Engineer: The target is a DUF305 domain-containing protein from Ponticaulis sp.: MKTLIASTMLGMAMLASPAALADHHEEHAAKYSVKTSTIGDLLDNPETLAIFEKHLPEIVSHPQIDMGRMMTLGEAQSYEPGMISDEKLEAMDADLAALH

The starting design is an 83-residue minibinder: PPPVEEMTAEDAAELVRRNVRDVAPVERITEVIRFTFGGHVMRYLRFYDERGREWEALIEPLDRGIPIRNPAEKNRYIRVVIQ

Structure prediction before any mutation:
Amino acid sequence: MKTLIASTMLGMAMLASPAALADHHEEHAAKYSVKTSTIGDLLDNPETLAIFEKHLPEIVSHPQIDMGRMMTLGEAQSYEPGMISDEKLEAMDADLAALH
Amino acid sequence: PPPVEEMTAEDAAELVRRNVRDVAPVERITEVIRFTFGGHVMRYLRFYDERGREWEALIEPLDRGIPIRNPAEKNRYIRVVIQ
Repeated sequence: MKTLIASTMLGMAMLASPAALADHHEEHAAKYSVKTSTIGDLLDNPETLAIFEKHLPEIVSHPQIDMGRMMTLGEAQSYEPGMISDEKLEAMDADLAALH
Repeated sequence: PPPVEEMTAEDAAELVRRNVRDVAPVERITEVIRFTFGGHVMRYLRFYDERGREWEALIEPLDRGIPIRNPAEKNRYIRVVIQ
């Protein structure tokens, strides 16, 4: 009963998902995303940093960026919606997805 | 707790200590830093838990929990609910 939240069951519709497990991506299919990756993790990986600098150079060069490392860019958008536009985040996600 | 803009370092420390206790019971807080982003005041903290693990915490003005992260763990953070 207490575990019902942990089993929000997004995968429950797939209940018999041995095929999903067999179709599981290789480990290097790990994904970066503006909604799930922290700013810190995007800064610390050279490939994601290049993408970050390409789309949001003003954020990367911000003097206090290190204090915001725990936010995702999606979360940071709440505080800087003019600078961090939906268009820029969408373009970043396309480039991040190409990294695998 | 006072609004993030009005918090003392002690207020920020107490907020984190109280709300992270079930995940990362605080042993020692080593930094409490006030900063701004987009004109919004936030608090950044570093602390060690009772198991010797180091954590970062961020207090945001929007009430969406307190993200905490062990810096040794890539791409992972937990948002603890603020009471």

How does it sit?

Analyst: Its strands and loops lie against a largely helical patch. Binder Phe35 and Tyr44 cover target Met67, Met42 meets target Met71 and Tyr79, and Phe37 reaches target Ile59, Ala76, Tyr79 and Glu80. Binder Arg79 forms a salt bridge with target Glu75. All structures and binding effects here are computed, not observed.

Engineer: Rate binder substitutions Glu60 to Phe and Tyr77 to Phe: do they help, hurt or neither?

Analyst: They are predicted to hurt. Glu60 hydrogen-bonds to target Tyr79, and Tyr77 to target Glu75. Phenylalanine can make neither bond, which may matter, but the variant has no reliable placement to inspect.

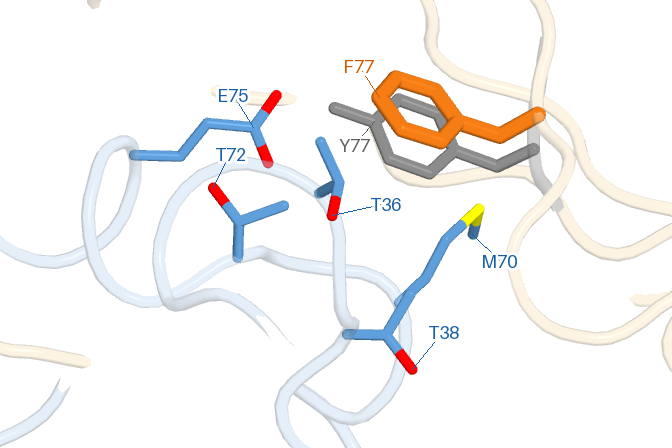
Tyr77 to Phe near target Thr38 and Glu75, with the old side chain gray, the new one orange and target residues blue. Throughout, dashed lines are the polar contacts of just the one model drawn; a bond that most other predictions lack is treated as absent in the text.

Engineer: Predict the consequence of Phe35 to Leu with Arg79 to Lys.

Analyst: Probably no change in predicted engagement. Leucine still touches target Gln64 and Met67, and lysine keeps the salt bridge to target Glu75. The starting design remains the current lead.

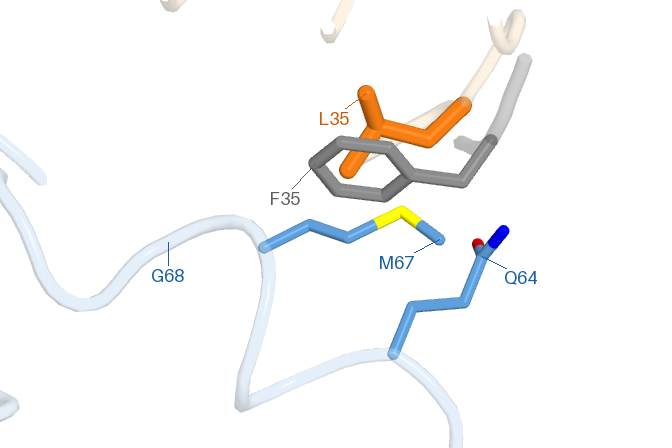
Phe35 to Leu beside target Gln64 and Met67.

Engineer: How does Thr36 to Tyr with Met42 to Gln compare?

Analyst: It falls far short in predicted affinity, with no dependable pose. Thr36 only grazes target Gln64, while Met42 rests on target Met71 and Tyr79. Polar glutamine may suit that greasy surface poorly, though tyrosine's bulk could also be responsible.

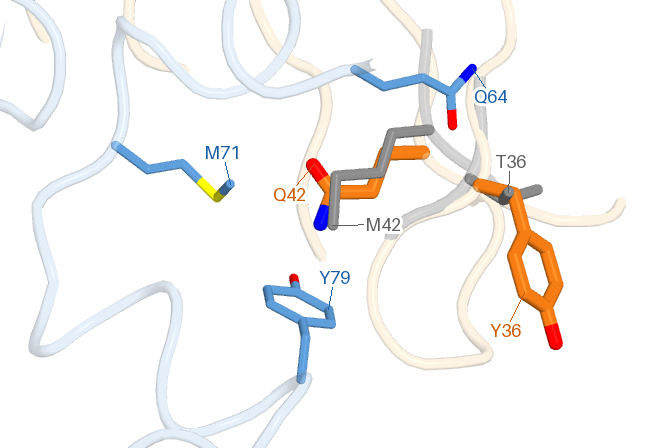
Met42 to Gln and Thr36 to Tyr, with target Gln64, Met71 and Tyr79.

Engineer: Is Met42 to Phe with Leu62 to Lys an improvement or a regression?

Analyst: A large predicted improvement, and now the current lead. Phe42 covers target Met71 and Tyr79 as methionine does, perhaps more snugly with its rigid ring. Leu62 only leans on target Tyr79, whereas Lys62 also hydrogen-bonds to it through the backbone and to target Ser78.

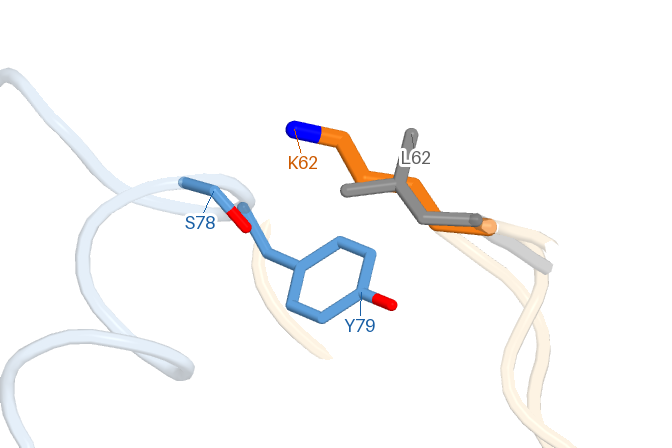
Leu62 to Lys beside target Ser78 and Tyr79.

Engineer: Does His40 to Leu with Glu56 to Met give the target a stronger partner?

Analyst: No, a weaker one is predicted. Leu40 keeps histidine's contact with target Tyr79, but Met56 hardly reaches target Met70, which glutamate lies against. Binder Phe42 also loses target Met71, so the greasier pair may fit less well.

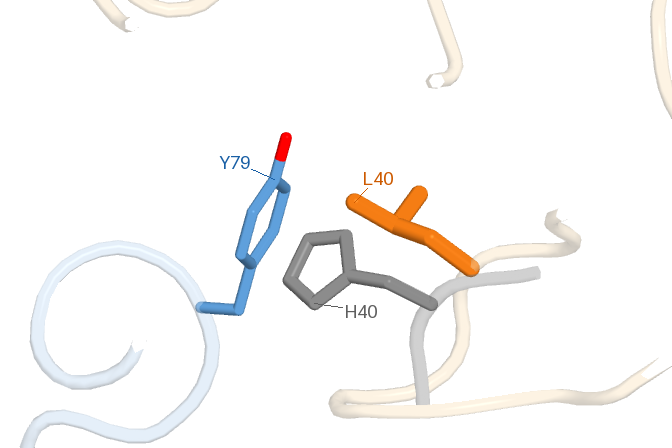
His40 to Leu beside target Tyr79.

Engineer: How do you rate Gly38 to Trp with Pro67 to Ala?

Analyst: They hurt badly in the prediction. Where glycine makes little contact, Trp38 reaches target Ile59, Ala76, Glu80 and Ile84, apparently displacing binder Phe37 as the pose shifts. Ala67 also gives up most of proline's contact with target Met70.

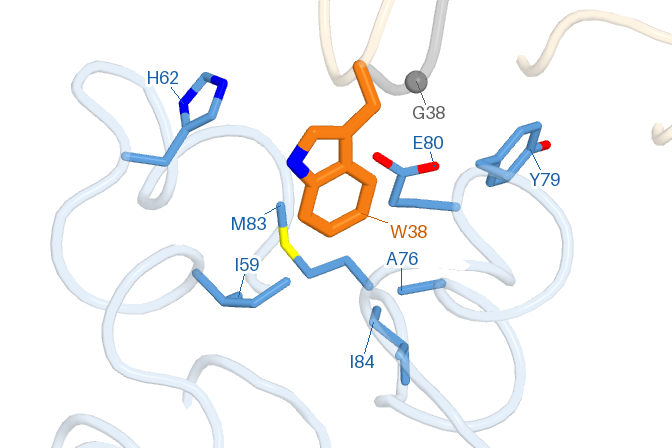
Gly38 to Trp among target Ile59, Ala76, Glu80 and Ile84.

Engineer: What follows from Glu6 to Asp with Phe42 to Met?

Analyst: Weaker engagement is expected. Position 6 makes no lasting contact either way, which points to the ring at 42 as useful. Methionine touches the same target residues, Met71 and Tyr79, so the contacts alone don't explain the drop.

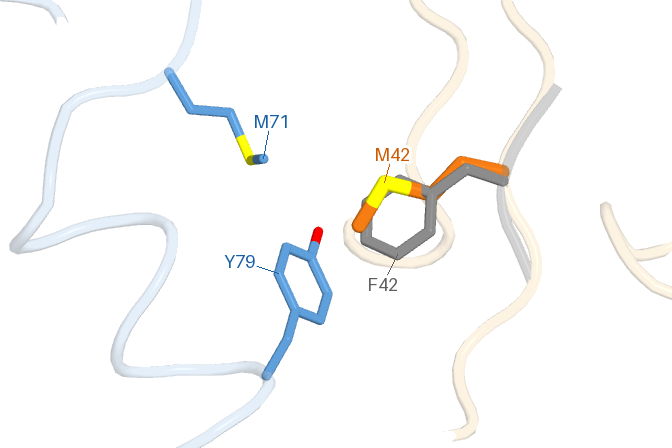
Phe42 to Met beside target Met71 and Tyr79.

Engineer: How does Glu60 to Pro with Arg64 to Asp compare with the current lead?

Analyst: It falls short in the model, and the pose moves. Pro60 loses glutamate's hydrogen bond to target Tyr79. Asp64 loses arginine's contacts with target Glu75 and Ser78, plausibly because it is short and shares that glutamate's charge.

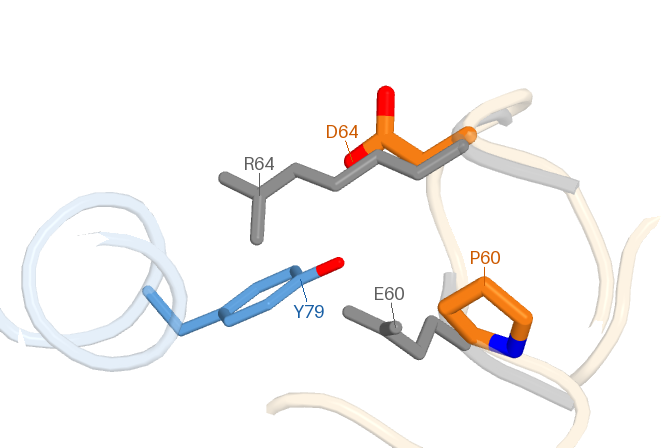
Arg64 to Asp and Glu60 to Pro near target Tyr79, with the old binder laid onto the new pose.

Engineer: Is Phe37 to Val with Tyr77 to Thr a step forward or back?

Analyst: A predicted step back. Phe37 spans target Ile59, Ala76, Tyr79, Glu80 and Ile84, while valine reaches only Glu80. Thr77 loses tyrosine's contact with target Thr38. Both seem too small for their sites.

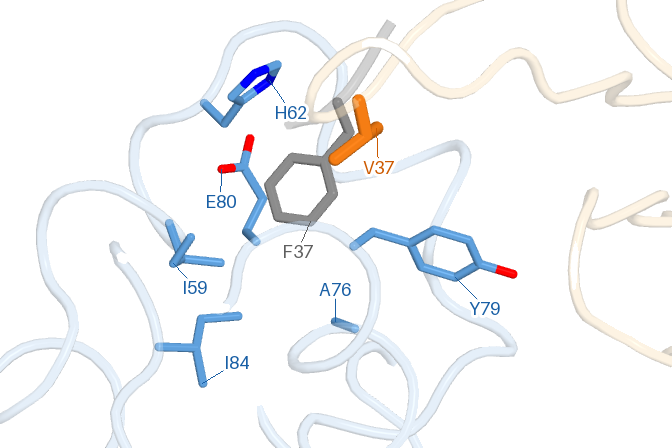
Phe37 to Val among target Ile59, Ala76, Tyr79, Glu80 and Ile84.

Engineer: Would Thr36 to Asp with Tyr44 to Phe make a stronger partner?

Analyst: Yes, by prediction, and this variant becomes the current lead. Thr36 only brushes target His62, whereas the Asp36 backbone hydrogen-bonds to target His62 and Gln64. Phe44 stays on target Met67 without the hydroxyl. The first strand may sit better, but either substitution could be the cause.

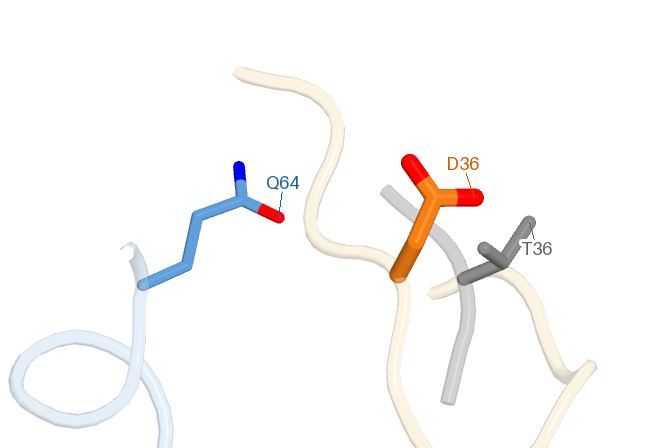
Thr36 to Asp beside target Gln64.

Engineer: Do Phe37 to Trp and His40 to Met help or hurt?

Analyst: They are predicted to hurt greatly. Met40 still touches target Tyr79, but Trp37 loses phenylalanine's contact with it, and binder Asp36 loses its bond to target Gln64. The larger ring may fit awkwardly.

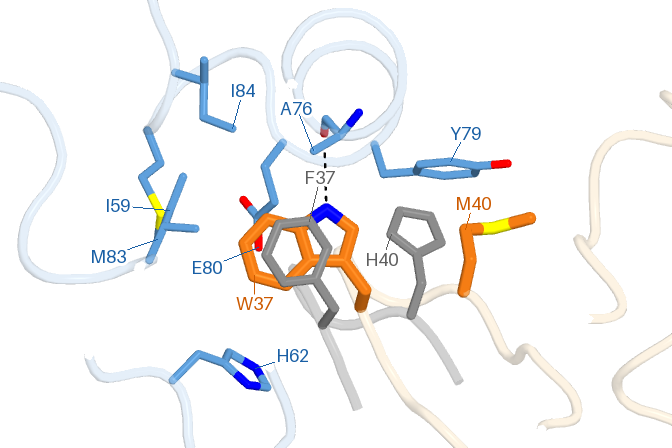
Phe37 to Trp and His40 to Met near target Ile59, His62 and Tyr79.

Engineer: What do you expect from Phe37 to Leu with Arg79 to Thr?

Analyst: Weaker predicted engagement, with a shifted pose. Leucine fails to reach target Ile59 and His62 as phenylalanine does. Uncharged Thr79 gives up the salt bridge to target Glu75 and contacts with target Leu4.

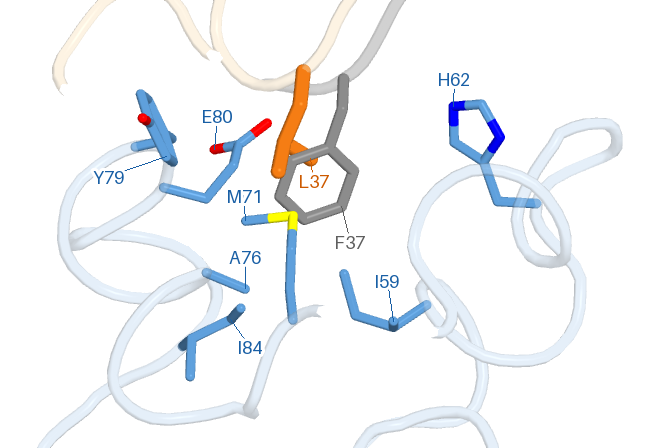
Phe37 to Leu among target Ile59, His62, Ala76 and Tyr79.

Engineer: Where does Asp22 to Gln with Phe35 to Val stand?

Analyst: It closely matches the current lead in predicted affinity. Gln22 loses target Met1, and Val35 keeps target Gln64 and Met67 but drops His62, Gly68 and Met71. New contacts, such as binder Leu58 on target Met71, may compensate.

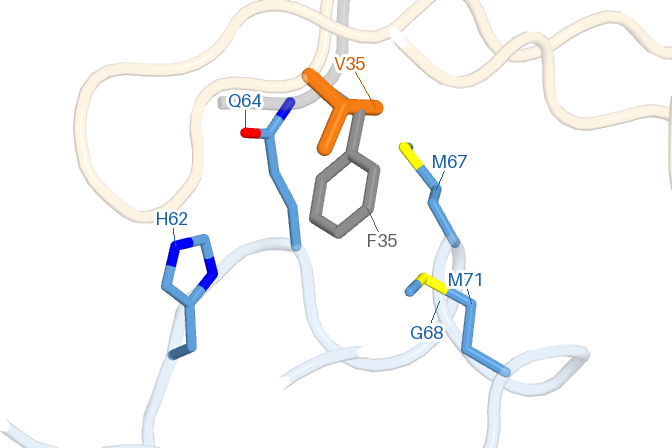
Phe35 to Val near target His62, Gln64, Met67 and Met71.

Engineer: Is Phe35 to Trp with Asp63 to Ser an improvement or a regression?

Analyst: A modelled improvement, carried forward as the current lead. Trp35 keeps phenylalanine's contacts, adds target Ile65 and hydrogen-bonds to the target backbone at Pro63 and Gln64, using a ring NH that phenylalanine lacks. Ser63 skims target Tyr79, where aspartate has no steady contact. Tryptophan is the likelier contributor, but it is not isolated.

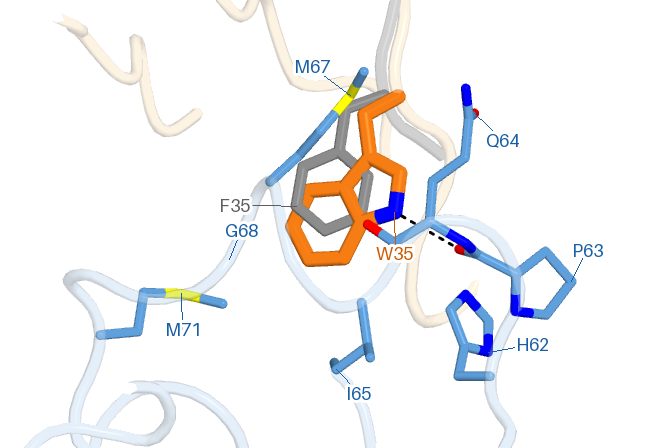
Phe35 to Trp near target Pro63, Gln64, Ile65 and Met67, with the old binder laid onto the new pose.

Engineer: Does Asp36 to Tyr with Glu56 to Leu offer a stronger partner?

Analyst: No, a much weaker one in the model. Tyr36 loses the backbone bond to target His62, and Leu56 loses glutamate's faint contact with target Met70. The pose shifts and binder Trp35 leaves target His62, so bulk at 36 may unseat the strand.

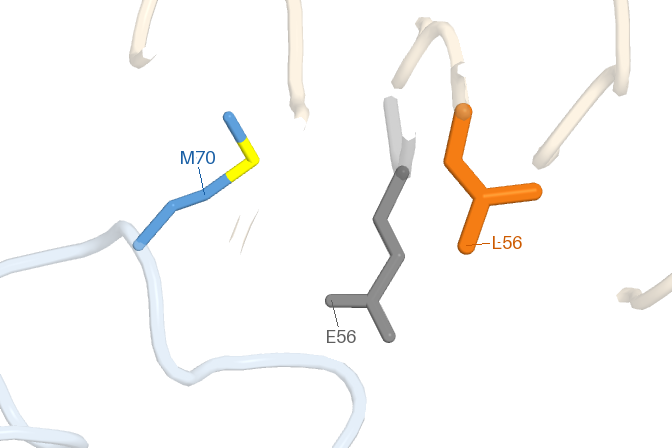
Glu56 to Leu near target Met70.

Engineer: What is your rating of Arg28 to Glu with Glu60 to Asp?

Analyst: A heavy predicted loss. Position 28 has no steady target contact either way. Shorter Asp60 hydrogen-bonds to target Tyr79 but loses glutamate's packing on target Met71, and binder Trp35 and Asp36 both lose target His62. These changes don't clearly explain so large a drop.

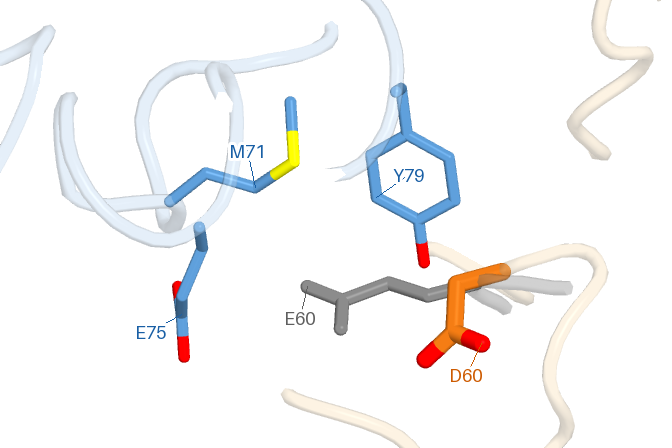
Glu60 to Asp near target Met71, Glu75 and Tyr79.

Engineer: Predict the effect of Tyr48 to Arg with Ile68 to Leu.

Analyst: Engagement is expected to stay about the same, so neither is kept. Position 48 makes no steady target contact, and both side chains at 68 only graze target Met70.

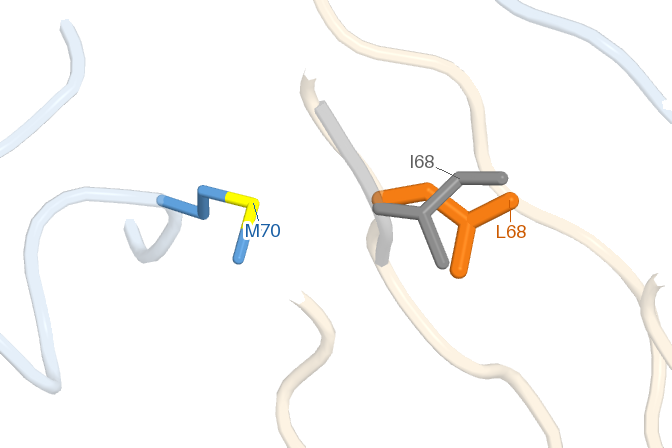
Ile68 to Leu near target Met70, with the old binder laid onto the new pose.

Engineer: Which design is best overall?

Analyst: The one carrying Trp35, Asp36, Phe42, Phe44, Lys62 and Ser63: PPPVEEMTAEDAAELVRRNVRDVAPVERITEVIRWDFGGHVFRFLRFYDERGREWEALIEPKSRGIPIRNPAEKNRYIRVVIQ

It is predicted to bind far better than the start, and its interface is modelled with confidence.

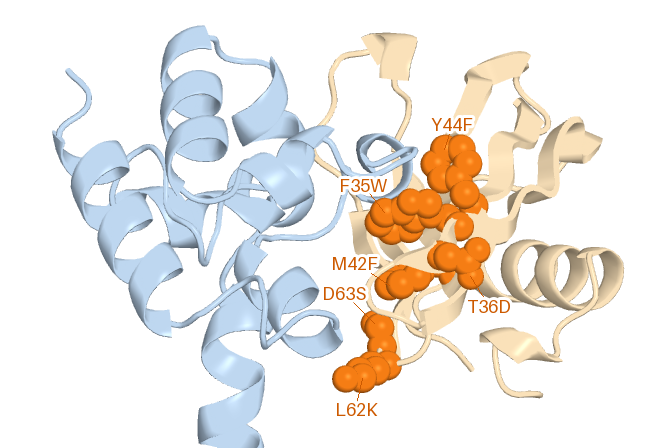
The final complex, with the target pale blue, the binder pale orange and side chains that differ from the start as orange spheres.

Engineer: What does this target want from a binder?

Analyst: The predictions favor aromatic rings over target Met67, Met71 and Tyr79: tryptophan at binder position 35, which also tolerates smaller hydrophobes, and phenylalanine at 37, 42 and 44. Around them they favor Asp36 with its backbone bond to target His62, Lys62 beside target Ser78, and a positive charge at binder position 79 facing target Glu75.

They disfavor bulk at binder positions 36 and 38, resizing Phe37, a polar residue at 42, and replacing His40, Glu56, Glu60 or Tyr77. Since substitutions come in pairs, each preference is an inference.